The target is peptide chain release factor 1 from Gammaproteobacteria.

Target sequence: MKESIIVKLESLKERYEELEALLGDASVISDQDKFRAYSKEYAQLEDVVKCFHRWTQLNSNIEEAEMLLDDPEMKEMAQMEIEESKAEIEEVEQQLQILLLPKDPNDEYNCYLEIRAGTGGDEAGILQAIYSGCIVAMPRVNVGVSRF

Starting minibinder: GRIRLDVKRVRPPGKSEDLLIIILELDSSDSEAVRKVARFLSLLANNIPAGLTLRVFIDFTESGGLEVRINIFLAPRLVEEVRRTAERVAREVN

Predicted structure:
């Protein structure tokens, strides 16, 4: 799976964790408009985050099974586990690509970056990162045609 | 366009770290607005304790502006320092 897709999935997982914290916050619970909006977004992310969790589990299962390949008693069982897990990974990766398809043109404008305090991020470098992420996320209709 | 800043502290039950959410809102998304965001992020990252990670989400709003959300998981003892730094940086960028 491409690294750019993994980065996107990590950002969605982090947003999901943030929403979980927000939905438990007293100031959000008391604000009906915010609670409804956050609950909706949380529900929209649930499928992709669960699928990404499964993908992560399958890769971990493969790593564990690979450690058993040198054990003659466990080798055949470990090979079966690896083969079954790789087959399921293929299905899970196809599902993740479907779940990541844009459903709303505004979803294509979302940009995510990480900046490490103290050692990262001069202004010019951050500006370049924003333009790289945001431009890639722009809707297809804006490519070439909207520039006129 | 001026940056409008909001800072929220969330303390999930049973967690050793707090979540600090820094929200920037701008009425436009032109090159000047994006430069202000980049400057804010640079100044913030260089003026808060080393080792913290800023997880930054940038959304273009339907009204043509920007919403920038910065998530920082941090020890509770650092929350007020980072909050005050964010507020100071917002004033400097504006």

Nothing here is measured in a lab: every structure and every effect is a computed prediction.

## Step 1: L52F and T53Y

Will the target be bound less tightly after the binder substitutions L52F and T53Y? Yes, far less tightly, by prediction. Binder L52 pairs its backbone with target A117, and binder T53 rests on target E114. With two aromatic rings there, no reliable complex emerges, perhaps because they crowd the strand pairing. The starting design remains the incumbent, our best so far.

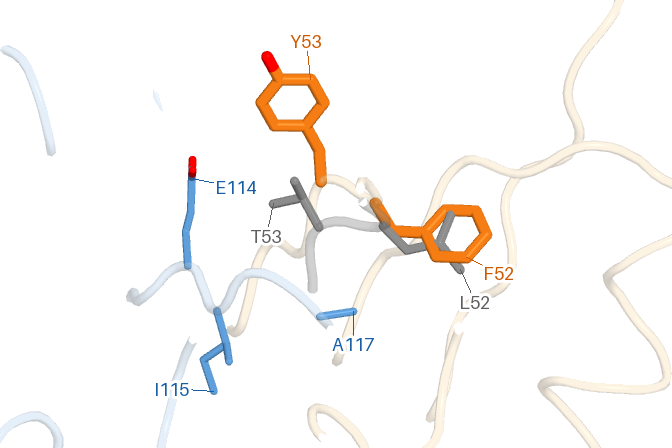
L52F and T53Y laid onto the earlier pose, with old side chains gray, new ones orange and target E114, I115 and A117 blue. Throughout, dashed lines are the polar contacts of just the one model drawn; the description keeps to bonds found in a majority of the models.

## Step 2: R35V, S42T and I48E

Is the R35V, S42T, I48E variant going to bind worse? No, about equally, the prediction says. Binder V35 still meets target L127. Binder T42 lies against target D122 and E123 without serine's hydrogen bonds, and binder E48 only grazes target A117. The lost contacts seem dispensable or compensated, and the incumbent stays.

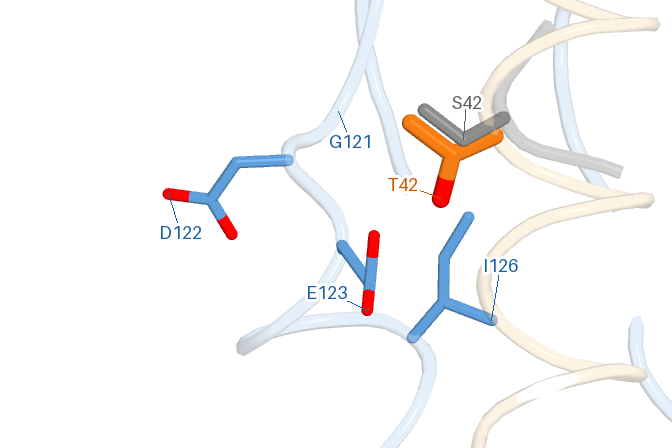
S42T beside target G121, D122 and E123.

## Step 3: S31E, I58N and F60R

How would S31E, I58N and F60R change engagement with the target? They strengthen predicted engagement. Binder N58 trades hydrophobic contact with target I130 for hydrogen bonds to the backbone of target Y109 and C111. Binder R60 gives up phenylalanine's contact with target C134, while position 31 stays peripheral. The new bonds may outweigh the lost packing, though no substitution is tested alone. All three carry forward.

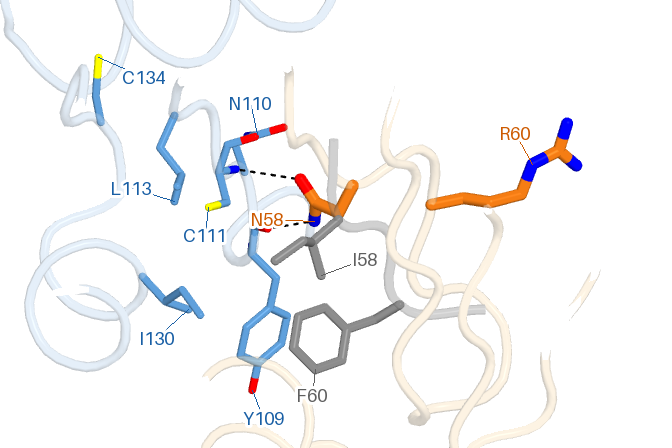
I58N and F60R with target Y109, C111, I130 and C134.

## Step 4: L19I, R35W and V56N

Where do L19I, R35W and V56N belong: stronger binder, weaker binder or no change? A far weaker predicted binder, with no dependable placement. The original residues lie against target E18, L127 and L113, respectively. A polar asparagine beside that last leucine could be costly, as could tryptophan's bulk. We keep the incumbent.

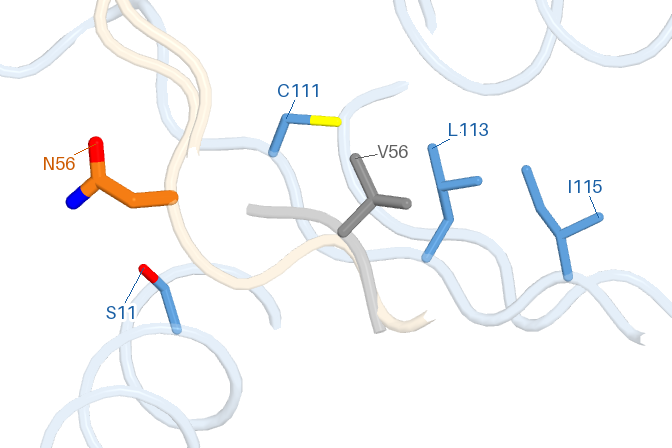
V56N laid onto the earlier pose, near target C111, L113 and I115.

## Step 5: A38S, R39D and F57W

Will the target be held less tightly after A38S, R39D and F57W? Yes, predicted binding falls steeply, and we discard them. Binder A38 nestles against target I126 and L127, binder R39 against target E123, and binder F57 against a patch including target Y112. Hydrophobic neighbours may disfavor serine, glutamate may repel aspartate, and tryptophan may not fit. The modelled complex is too uncertain to say which matters.

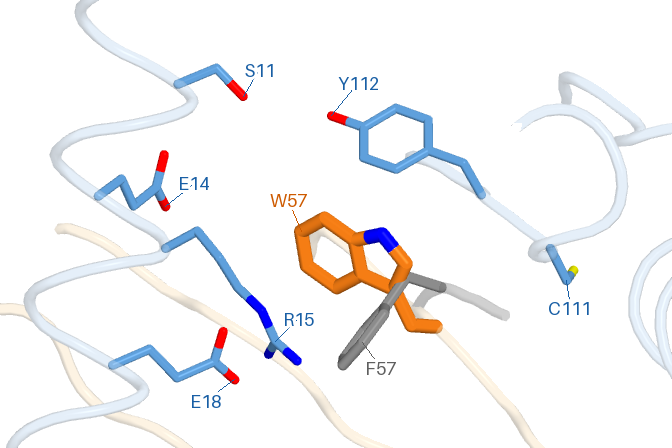
F57W among target S11, E14, R15 and Y112.

## Step 6: L41I and E62S

Is the L41I, E62S variant going to bind worse? Yes, far worse in the prediction, which finds no convincing arrangement. Binder L41 touches target I115 and I126, while binder E62 has no stable partner in the incumbent. These contacts do not explain so large a loss. The incumbent stands.

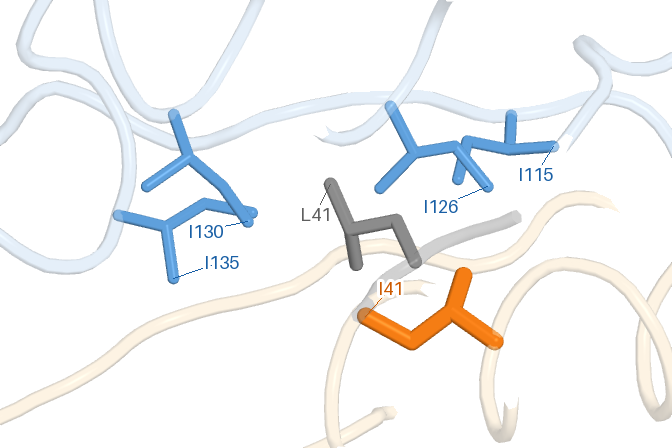
L41I near target I115, I126 and I130.

## Step 7: T53Y and F57W

What would T53Y and F57W do to engagement? They greatly weaken it, as modelled, and are dropped. Binder T53 only skims target E114 to R116, whereas binder F57 sits against target S11, E14, R15 and Y112. Both substitutions have appeared in earlier failures to dock, suggesting that this strand accommodates them poorly, but neither is isolated.

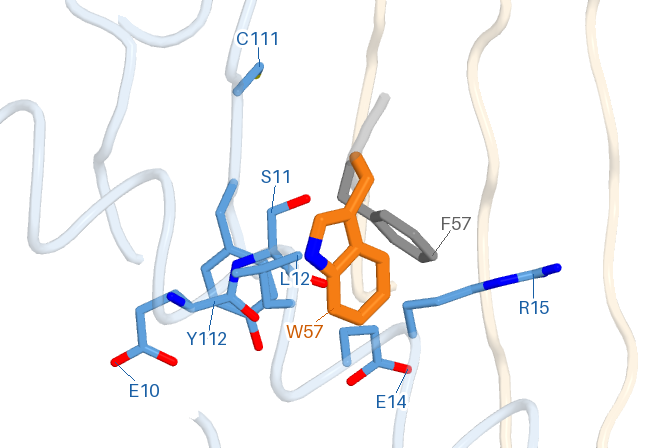
F57W laid onto the earlier pose, among target S11, E14, R15 and Y112.

## Step 8: P13H and E31L

Which bin takes P13H with E31L: stronger, weaker or unchanged? Much weaker, by prediction, so neither is kept. Binder P13 rests on target G24, and binder E31 brushes target Y131. Losing proline might loosen its loop, but such modest contacts hardly account for the variant's failure to settle on the target.

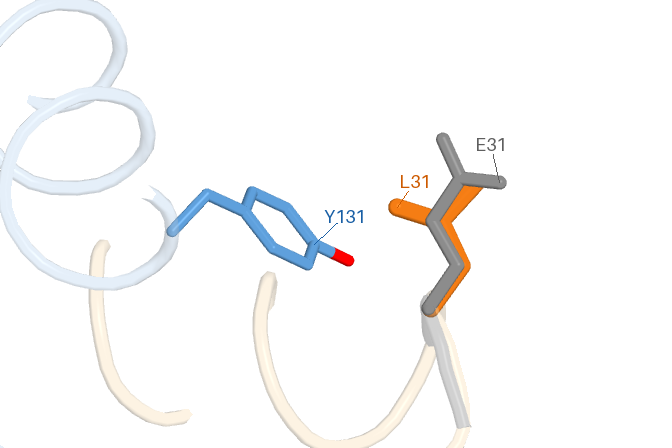
E31L laid onto the earlier pose, beside target Y131.

## Step 9: V34I, L52Q and R55W

Will the target be bound less tightly after V34I, L52Q and R55W? Yes, the expected grip is far looser, with no trustworthy pose. In the incumbent, which stays, V34 fits against target L127, I130 and Y131, and binder L52 pairs with target A117. Binder R55 forms salt bridges with target E14 and E17. Tryptophan cannot supply that charge, though either accompanying substitution could also disturb packing.

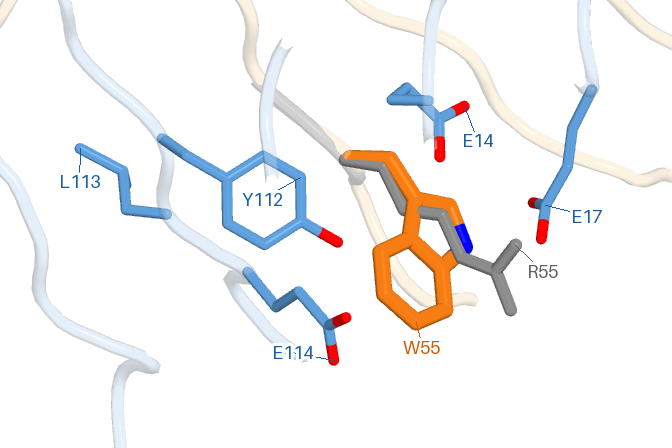
R55W laid onto the earlier pose, near target E14, E17 and Y112.

## Step 10: A45I, A50F and L52W

Is the A45I, A50F, L52W variant going to bind worse? Yes, it is predicted to bind far worse, and we set it aside. Binder A45 and L52 make backbone hydrogen bonds with target G118 and A117, with binder A50 close by. Such bonds need a close approach, which larger side chains plausibly prevent.

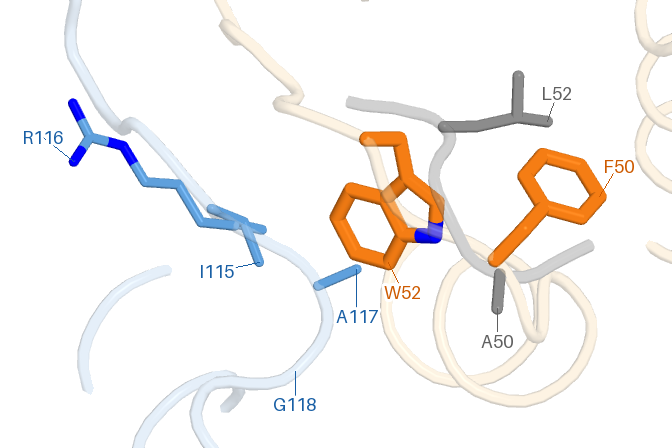
L52W and A50F beside target I115 through G118.

## Step 11: L54M and V56Y

How would L54M and V56Y alter engagement? They sharply weaken computed engagement, leaving the binder's position unresolved. Binder L54 and V56 pair with the backbone of target I115 and L113, and the valine also leans on that leucine. Tyrosine may be too large here, and flexible methionine may support the strand less well. The incumbent holds.

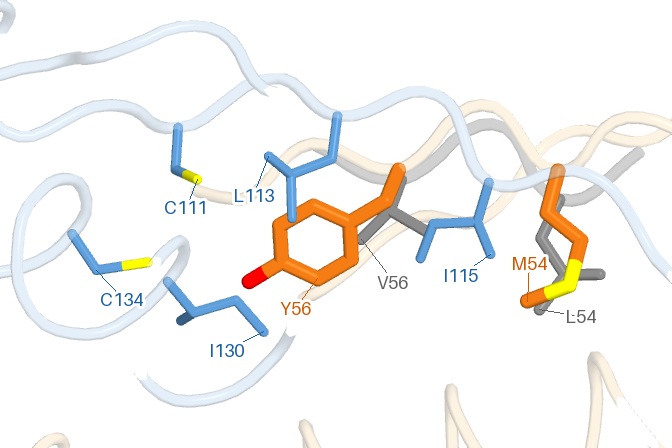
V56Y and L54M near target L113, I115 and I130.

## Step 12: E31R, R35M and F57M

Stronger, weaker or unchanged: where do E31R, R35M and F57M fall? Weaker, in the prediction, though the complex still forms. Binder R31 remains marginal, and binder M35 retains target L127. Binder M57 keeps target S11 and E14 but loses R15 and Y112, hinting that a flat ring covers this patch better. A new salt bridge from binder R39 to target E123 is not enough to displace the incumbent.

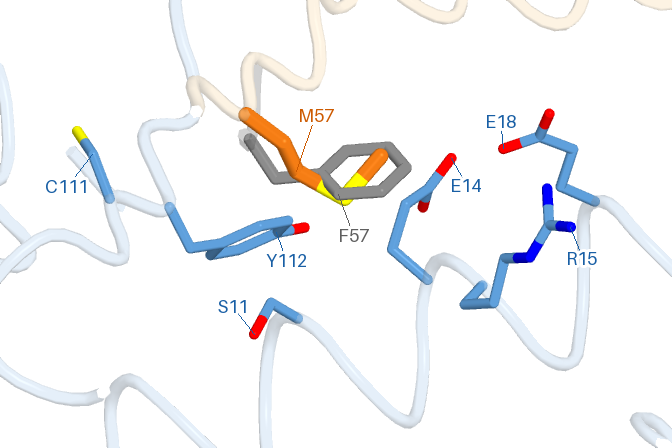
F57M with target S11, E14, R15 and Y112.

## Step 13: P12I, L41I and A45L

Will binding be looser after P12I, L41I and A45L? Yes, far looser as computed, and the incumbent survives. Binder P12 contacts target A21, binder L41 meets target I115 and I126, and binder A45 bonds to target G118. This is another failure to dock with position 45 enlarged, so crowding there is a reasonable, unproven suspect.

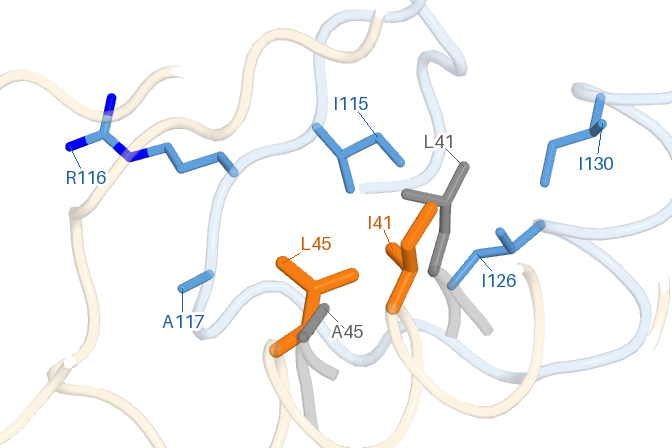
A45L and L41I near target I115, A117 and I126.

## Step 14: L41I, N58I and R69Y

Is the L41I, N58I, R69Y variant going to bind worse? No, it is predicted to bind better, and it becomes the incumbent. Binder I58 regains target I130, and binder I41 keeps target I126. At binder position 69, arginine bridges to target E18 but sits near the like charge of target R15; tyrosine instead lies against target K40.

The whole pose shifts, bringing binder K8 against target A43 and E46, so the gain may belong to the new arrangement. Notice that L41I, present in two large losses, is acceptable in this company.

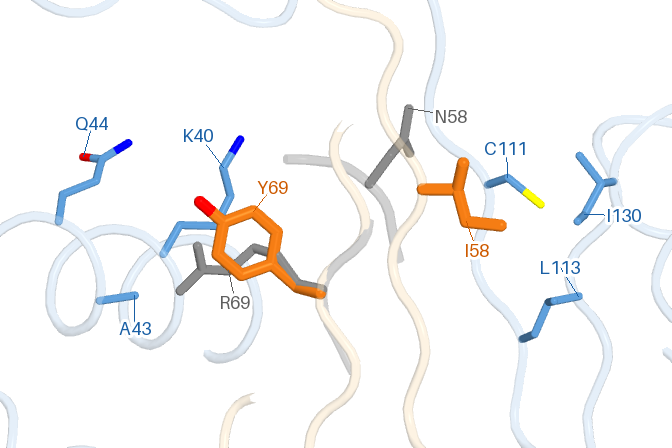
N58I and R69Y, with the old binder laid onto the new pose, near target K40, C111 and I130.

## Step 15: P13V, I21V and A50L

How would P13V, I21V and A50L change engagement? They weaken it severely in the prediction, and none is retained. Binder P13 now rests on target E20 and A21, binder I21 touches target S39, and binder A50 skirts target A117 and G118. A looser loop, shorter reach or crowding could each contribute, but there is no credible pose to inspect.

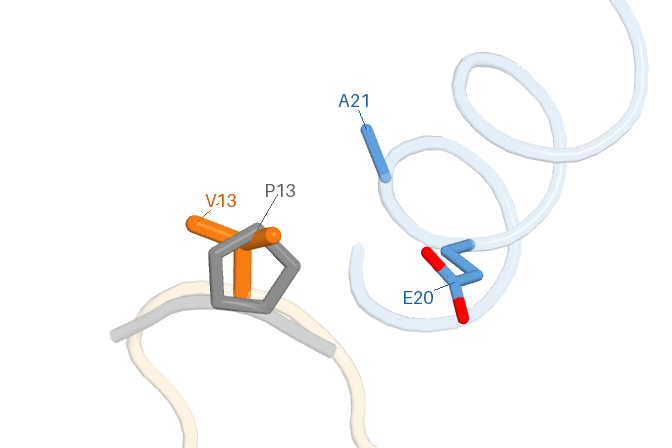
P13V beside target E20 and A21.

## Step 16: I58F and E62S

How would you sort I58F with E62S: stronger binder, weaker binder or no change? A stronger predicted binder, and both carry forward. Binder F58 spreads across target Y109, C111, L113, I130 and C134, a largely hydrophobic pocket suited to a ring, while its backbone bonds to target R36 and Y109. Binder S62 keeps contact with target D104 without glutamate's like charge. Fuller packing and reduced repulsion may both help.

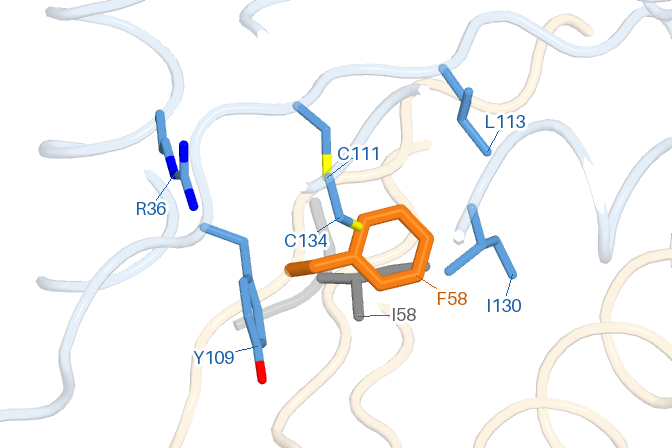
I58F among target R36, Y109, C111, L113, I130 and C134.

## What the target asks of a binder

The step 16 design is the best overall, with predicted binding far above the start's. It differs by S31E, L41I, I58F, F60R, E62S and R69Y.

Final sequence: GRIRLDVKRVRPPGKSEDLLIIILELDSSDEEAVRKVARFISLLANNIPAGLTLRVFFDRTSSGGLEVYINIFLAPRLVEEVRRTAERVAREVN

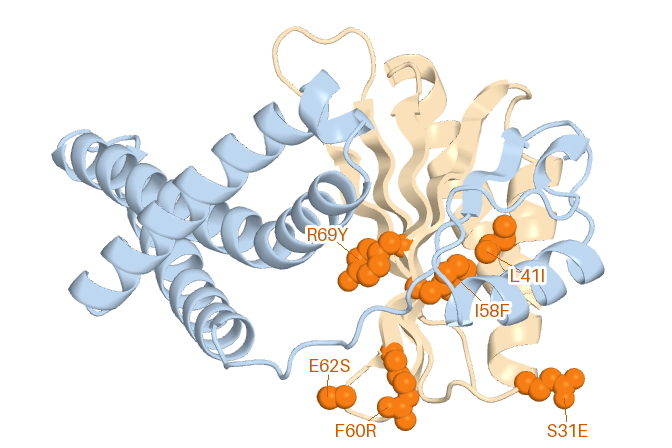
The final complex, with the target pale blue, the binder pale orange and side chains that differ from the start as orange spheres.

The predictions favor a binder strand, positions 51 to 60, whose backbone pairs along target D107 to A117. Its preferred side chains are leucine at 52 and 54, threonine at 53, valine at 56 and phenylalanine at 57 and 58. Alongside, compact hydrophobic residues at binder 34, 38 and 41 cover target I126, L127 and I130.

Around that core, the favored design matches charges: binder K8 meets target E46 and D47, binder D59 meets target R36 and K40, and neutral binder S62 sits by target D104. Binder Y69 adds packing against target K40.

The predictions disfavor combinations that enlarge binder 45, 50 or 53, or replace the binder's L52, V56, F57 or prolines at 12 and 13. Because substitutions come in groups, these preferences are inferences, and a residue that fares badly in one combination can do well in another.